# Minibinder substitutions against a putative addiction module antidote protein

The target was a putative addiction module antidote protein from Gammaproteobacteria.

Target sequence: MKTQQFDVSKYLDNDEMIAEYLKVAIEENDMSYFMLALGNVAKAKGMTQIAKDTGLGRESLYKAISGASQPKLDTVSKILNAIGLSLDIKQGSVSH

Starting binder sequence: MKLTKEEKEERKEKIKLLKEVYGEDLPDDFIEAMVNWKFNPTMTFSEVVEKMFEKYPEIKEKYKDSKKDIFYFAKAIILR

Modelled complex:
Amino acid sequence: MKTQQFDVSKYLDNDEMIAEYLKVAIEENDMSYFMLALGNVAKAKGMTQIAKDTGLGRESLYKAISGASQPKLDTVSKILNAIGLSLDIKQGSVSH
Amino acid sequence: MKLTKEEKEERKEKIKLLKEVYGEDLPDDFIEAMVNWKFNPTMTFSEVVEKMFEKYPEIKEKYKDSKKDIFYFAKAIILR
Repeated sequence: MKTQQFDVSKYLDNDEMIAEYLKVAIEENDMSYFMLALGNVAKAKGMTQIAKDTGLGRESLYKAISGASQPKLDTVSKILNAIGLSLDIKQGSVSH
Repeated sequence: MKLTKEEKEERKEKIKLLKEVYGEDLPDDFIEAMVNWKFNPTMTFSEVVEKMFEKYPEIKEKYKDSKKDIFYFAKAIILR
């Protein structure tokens, strides 16, 4: 039986939804998925435009958002800035 | 489950939003279980989703490569 992929990018139609989606991925501490989530946002915003705004080649952008690579922090920051977001540091809570 | 009037309206809205996204893919009780988690969290959201996938093994198999897209995006809609 063939599997089905669900295309989240079709539903990322406002900045509040985008921010909450990325926040959930980060709060679950699933960094591989966080990079895939950035990819879904980049698809929703336009991959060609994100590549231009970050200065990454299209192939480099696809590799960075694949979830299988470990891109540099600078690369992650550039992608976030291109979609209108930035890294921020907040005090963590105690984990159990 | 005892909900305030505001919580009942929010629950209805979140069910509607999730049905717009997942209504062709997930049964109504799957969607309702995910939304009910926010208002009566007796287990983690991950546990709710896995329990519903076990109830529907054909859906679990169909979306086995997209489970995280369902899990994380549905949670984001619910928490928004």

All structures and binding outcomes here were computed rather than measured.

## Binder helix 5 and its flanking residues

Trial 1 made A76H in binder helix 5, where alanine lay against target E20 and Y21. The prediction for A76H: probably a far worse binder. No reliable bound arrangement emerged, suggesting that an imidazole ring was too large for this spot against the target helix. The starting sequence remained the working design.

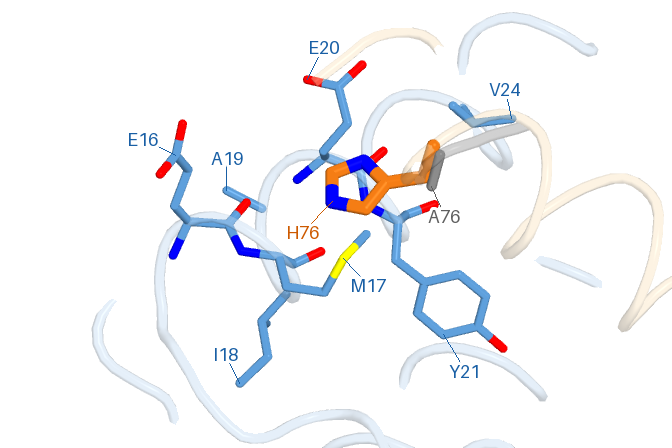
A76H overlaid on the earlier design's pose near target E20, Y21 and V24, with the old side chain gray, the new one orange and target residues blue. The close-ups each come from a single predicted structure, whose polar contacts are dashed; the text follows the consensus of the predictions, so the two can differ.

Trial 2 tested I77L at the neighboring position, which touched target M17. Predicted binding worsened, and the substitution was dropped. Leucine still reached M17, but binder K62 and Y63 lost hold of target Q4. Moving the side chain's branch point may have shifted the binder's seating.

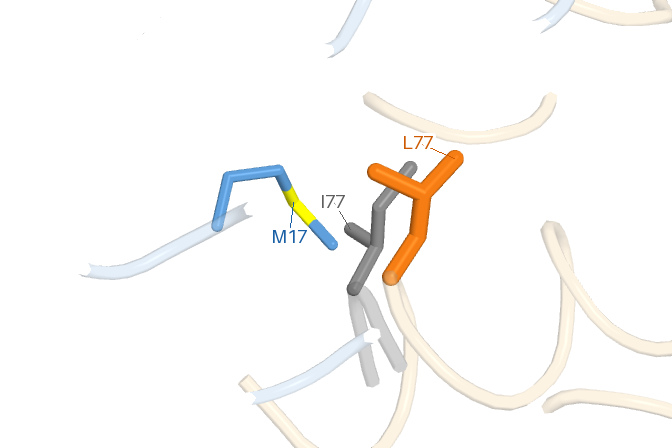
I77L beside target M17.

Trial 3 combined K62Q+R80I. K62, in binder helix 4, rested on target Q4 and shared a backbone hydrogen bond with it, while the terminal R80 touched target M17. The pair was predicted to be affinity-neutral and was not kept. Q62 made no lasting contact, I80 met target E16 and M17, and binder F71 left target E28. Gains and losses may have canceled.

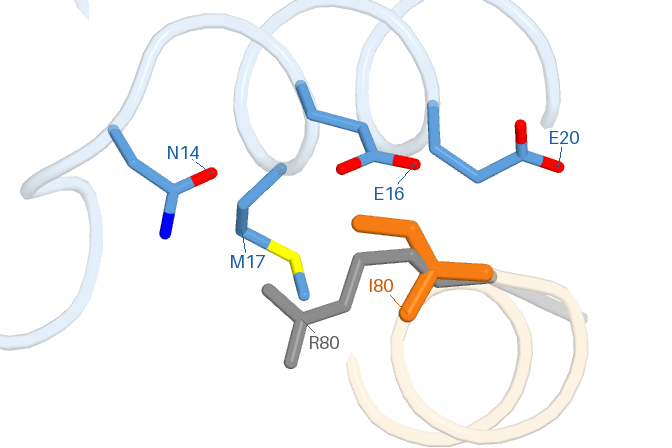
R80I near target N14, E16, M17 and E20.

Trial 4 placed A76L opposite target E20 and Y21, the alanine's partners. Carrying it, the modelled complex appeared far less stable than the working design's. Its geometry was uncertain. Since leucine is nonpolar, size seemed a likelier problem than polarity.

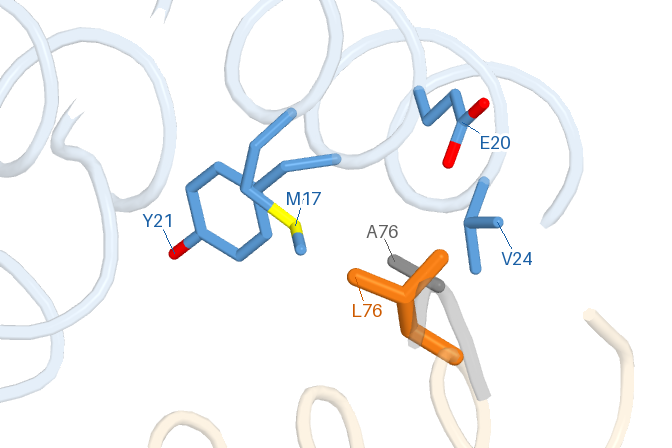
A76L among target M17, E20, Y21 and V24.

Trial 5, K75E, reversed the charge of a binder lysine that leaned on target V24 and formed a salt bridge with target E28. This presumably made the binder far inferior in predicted binding. No dependable docking was found, plausibly because an attraction to E28 had become a repulsion.

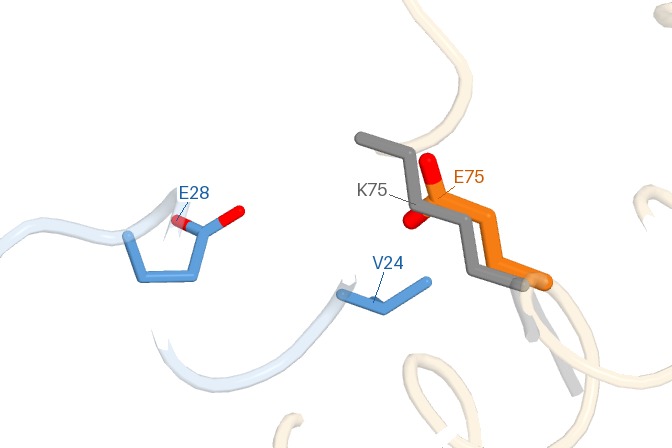
K75E facing target V24 and E28.

Trial 6, Y72F, removed the hydroxyl from a binder ring that touched target V24, E28, D30 and Y33 and hydrogen-bonded to D30. It produced looser computed binding than the working design. Phenylalanine kept the other partners but lost D30, and binder F71 parted from E28. The hydroxyl probably helped fix the ring in place.

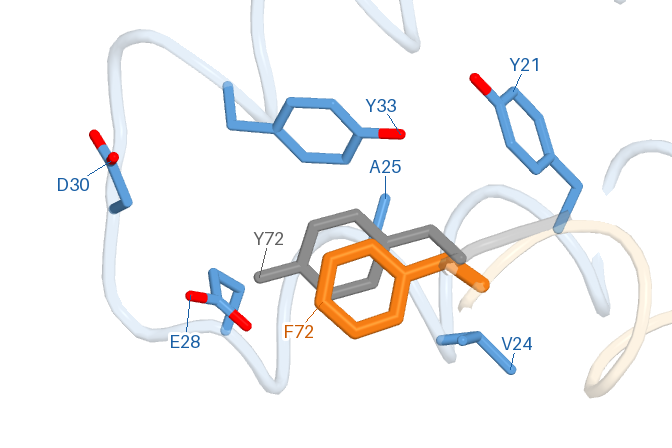
Y72F near target V24, E28, D30 and Y33.

## Around the target's N-terminal segment

Trial 7 made D65N in the binder loop before helix 5, where aspartate hydrogen-bonded to target T3. The prediction: probably a better binder, so D65N entered the working design. Asparagine only grazed target Q5, but binder S66 gained a hydrogen bond to Q5 and contact with target F6, and binder R80 formed a salt bridge with target E16. The neutral amide may have let the loop settle more favorably.

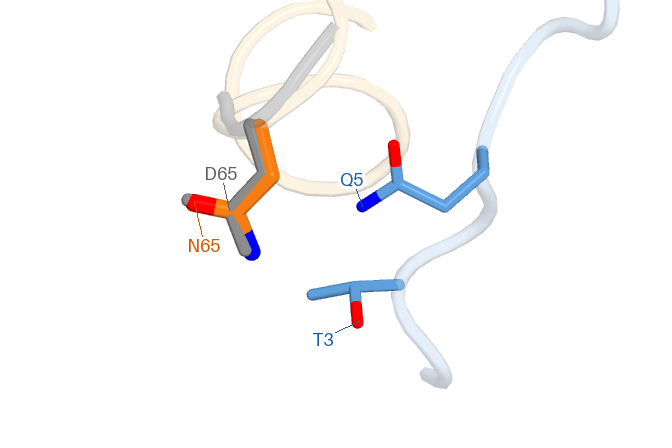
D65N beside target T3 and Q5.

Trial 8 tested Y22F in binder helix 1, where tyrosine rested against target F6. Predicted binding improved, and Y22F was carried forward. Phenylalanine kept that contact, binder I70 now reached F6 too, and binder D69 gained a hydrogen bond to target N40. Without a hydroxyl to accommodate, the nonpolar residues could probably gather more closely around F6.

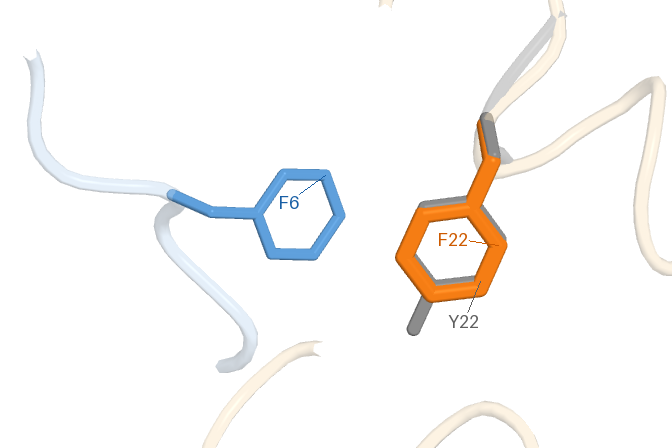
Y22F against target F6.

## Helix 5 and the binder's C-terminus

Trial 9 paired I77M+R80Q, at binder positions that both touched target M17. The pair was predicted to enhance affinity and joined the working design. Both new residues still met M17, so the contacts did not explain the gain. Flexible, unbranched methionine might fit where leucine had not, but neither substitution was tested alone.

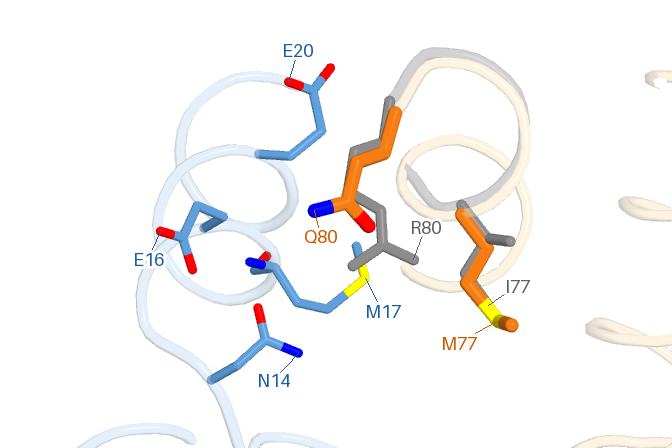
I77M+R80Q near target E16, M17 and E20.

Trial 10 made Y72I. The binder tyrosine now spanned target Y21, V24, A25, E28, D30 and Y33, still hydrogen-bonding to D30. With isoleucine, the modelled complex appeared far less stable. It retained those partners except D30, while binder S66 lost its hydrogen bonds to target Q5 and F6. A short branched chain apparently could not replace the ring and its polar tip.

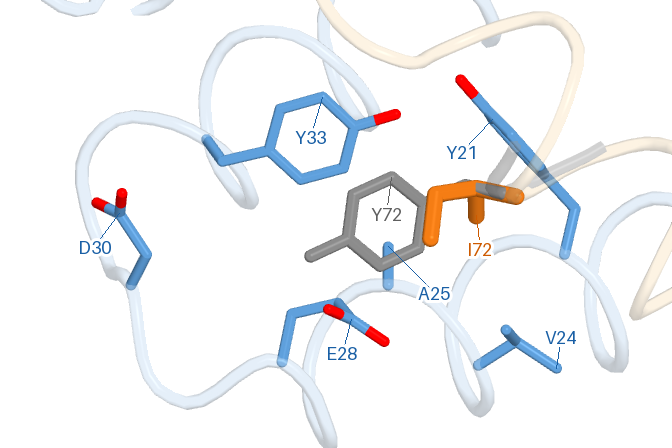
Y72I among target Y21, V24, A25, E28, D30 and Y33.

Trial 11 combined Y63M+L79Y. Binder Y63, in helix 4, contacted target Q4, and L79, late in helix 5, just brushed target E20 and V24. Together they left the binder far inferior to the working design in predicted binding. The complex could not be modelled with confidence, and either the ring removed or the ring added could have been responsible.

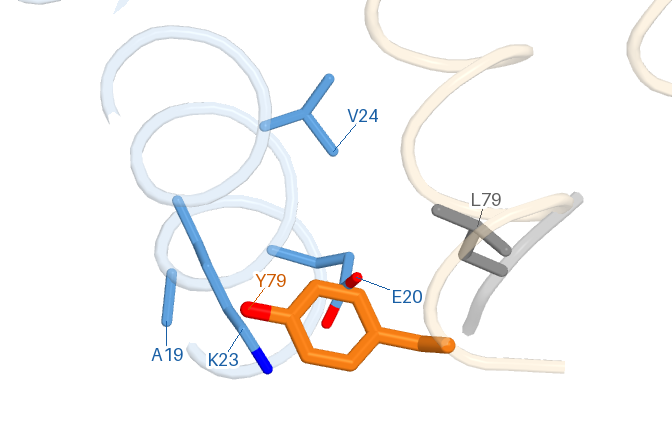
L79Y overlaid on the earlier design's pose near target E20, K23 and V24.

Trial 12 tried A76V, a smaller step up from the alanine touching target E20 and Y21. It produced much looser computed binding. Valine added contact with target V24, and binder K68 gained a hydrogen bond involving the backbone with target Y33. However, binder D25 left target F6 and K62 left target Q4. Even this modest bulk seemed to lever the binder out of position.

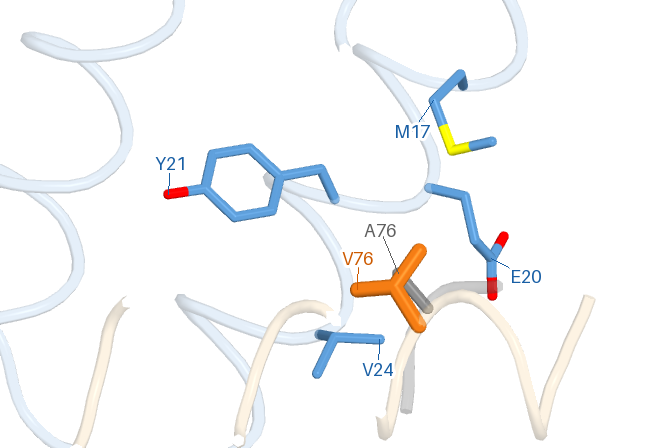
A76V against target E20, Y21 and V24.

## Binder loops and the middle of the interface

Trial 13, D25K, reversed a charge in the binder loop after helix 1, at a residue touching target F6. The prediction: probably a neutral change, and D25 stayed. Lysine also lay against F6, as now did binder F73. Charge seemed to matter little at this position.

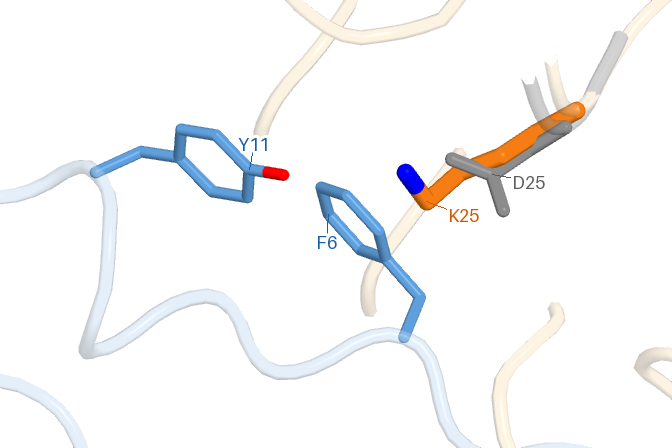
D25K near target F6 and Y11.

Trial 14 tested N65A, trimming a binder residue that only skimmed target T3 and Q5. Predicted binding worsened sharply. Alanine held no persistent contact, binder S66 lost Q5 and binder D25 lost target F6, although binder L79 gained target E20. Asparagine's value therefore probably lay in shaping the loop, since merely lacking aspartate's charge was not enough.

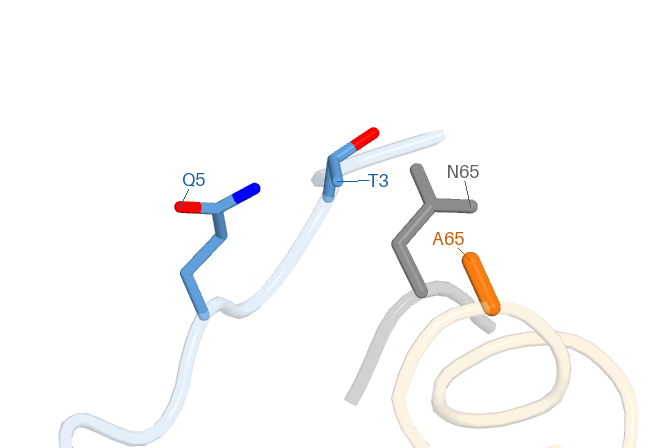
N65A beside target T3 and Q5.

Trial 15 made A76I at the binder alanine facing target E20 and Y21. It was predicted to reduce affinity greatly. No trustworthy placement of the binder resulted, consistent with the crowding inferred for histidine, leucine and valine.

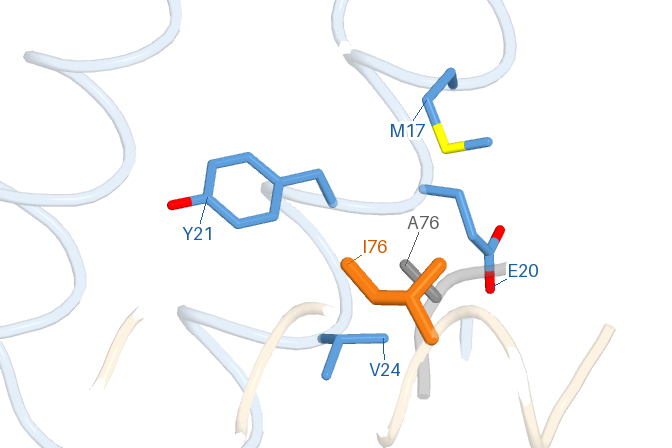
A76I among target M17, E20, Y21 and V24.

Trial 16, D69M, replaced a helix 5 aspartate that touched target V8 and Y33 and hydrogen-bonded to target Y33 and N40. The modelled complex appeared far less stable than the working design's. Methionine met target Y33, L36 and A37 but made neither hydrogen bond, and binder D25 and K62 lost target F6 and Q4, respectively. Nonpolar contact apparently could not replace the carboxylate's directional bonds.

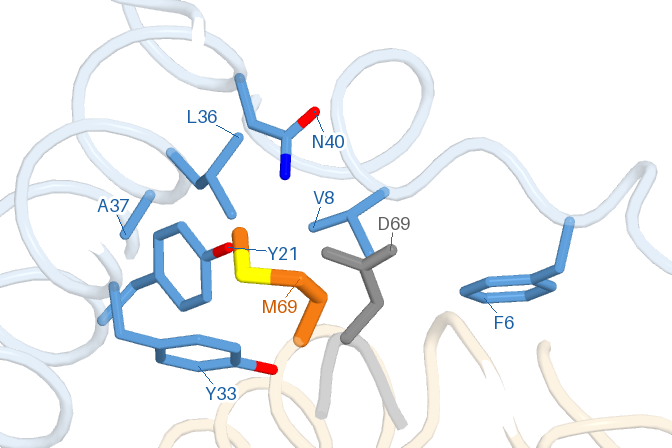
D69M near target V8, Y33, L36, A37 and N40.

## Aromatic positions along the interface

Trial 17 paired F22Y+Y63L, at binder rings contacting target F6 and Q4, respectively. The pair presumably made the binder far inferior in predicted binding. Y22 still met F6, but L63 hardly reached Q4, and binder D25, K64 and S66 lost contacts along the target's N-terminal segment. F22Y undid an earlier gain and probably contributed, while the share due to Y63L remained unknown.

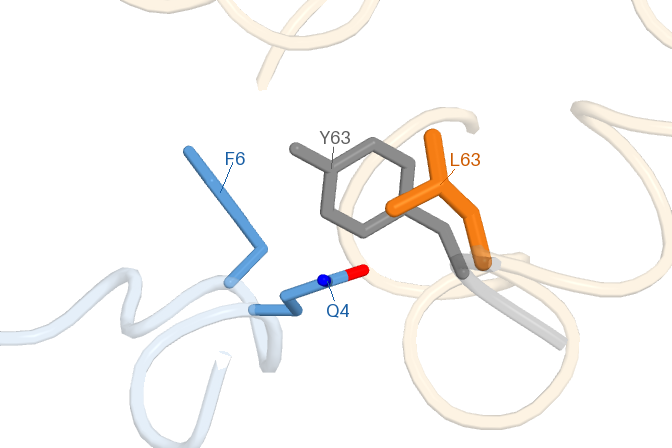
Y63L near target Q4 and F6.

Trial 18, F73Y, added a hydroxyl to the binder ring nestled among target V8, Y11, L12, M17 and Y21. It produced much looser computed binding. Tyrosine kept those neighbors and hydrogen-bonded to the Y11 backbone, yet binder K62 and Y63 came away from target Q4. Fitting a hydroxyl into this largely nonpolar pocket probably cost more than the new bond returned.

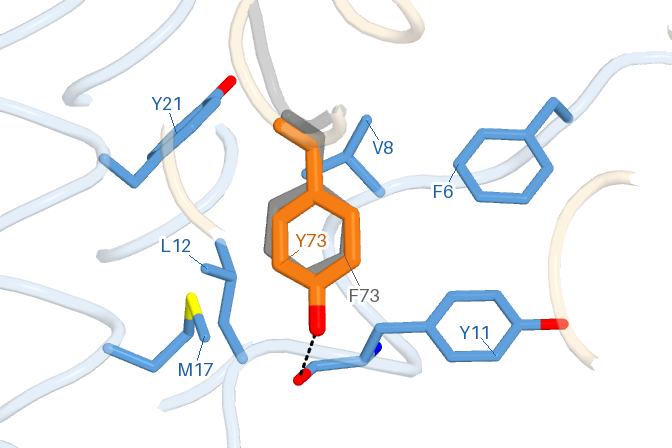
F73Y among target V8, Y11, L12, M17 and Y21.

Trial 19 combined Y72K+Q80Y. Binder Y72 covered the target patch from Y21 to Y33 and hydrogen-bonded to D30, while Q80 touched target M17. The prediction: probably a far worse binder. K72 formed a salt bridge with target E28 but lost Y21, A25 and D30. Y80 hydrogen-bonded to target E16, while binder contacts with target T3 and Q4 weakened. Earlier results at position 72 made the lost tyrosine a plausible cause, though the pair was not separated.

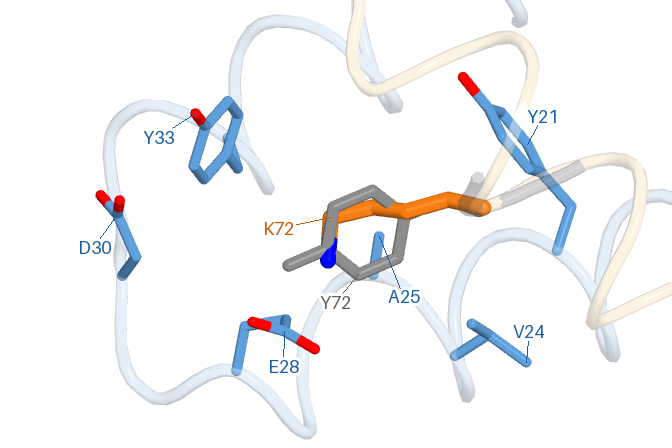
Y72K among target Y21, V24, E28, D30 and Y33.

## What the target wants from a binder

The best design carried Y22F+D65N+I77M+R80Q. It was predicted to bind far better than the start, with a confidently modelled interface.

Final binder sequence: MKLTKEEKEERKEKIKLLKEVFGEDLPDDFIEAMVNWKFNPTMTFSEVVEKMFEKYPEIKEKYKNSKKDIFYFAKAMILQ

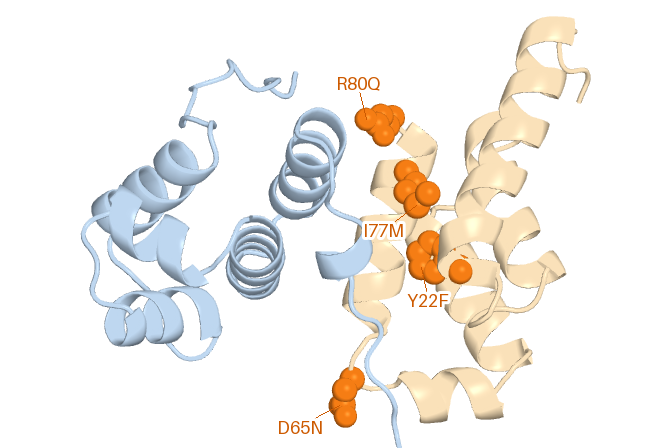
The final complex, with the target pale blue, the binder pale orange and side chains that differ from the start as orange spheres.

The predictions favored an interface carried by binder helix 5. Position 73 suited phenylalanine, in the pocket of target V8, Y11, L12, M17 and Y21. Position 72 suited tyrosine, whose ring covered the V24 and Y33 patch while its hydroxyl reached D30. Position 76 needed to stay as small as alanine. Polar anchors came from binder D69, bonded to target Y33 and N40, and a positive K75 opposite target E28. Binder M77 and Q80 were favored as a pair beside target M17.

Along the target's N-terminal segment, the predictions favored binder F22 against F6 and the neutral, polar N65 beside S66, which bonded to target Q5 and F6. Binder position 25 tolerated either charge. Keeping Y63 looked prudent, although it was only changed in pairs.

The predictions argued against bulk at binder position 76, an acid at 75, leucine at 77, alanine at 65, methionine at 69, replacing Y72, and hydroxyls at 22 or 73. New local contacts often accompanied poorer predicted binding when the hold on the target's N-terminal segment slipped, so the favored designs kept both regions engaged.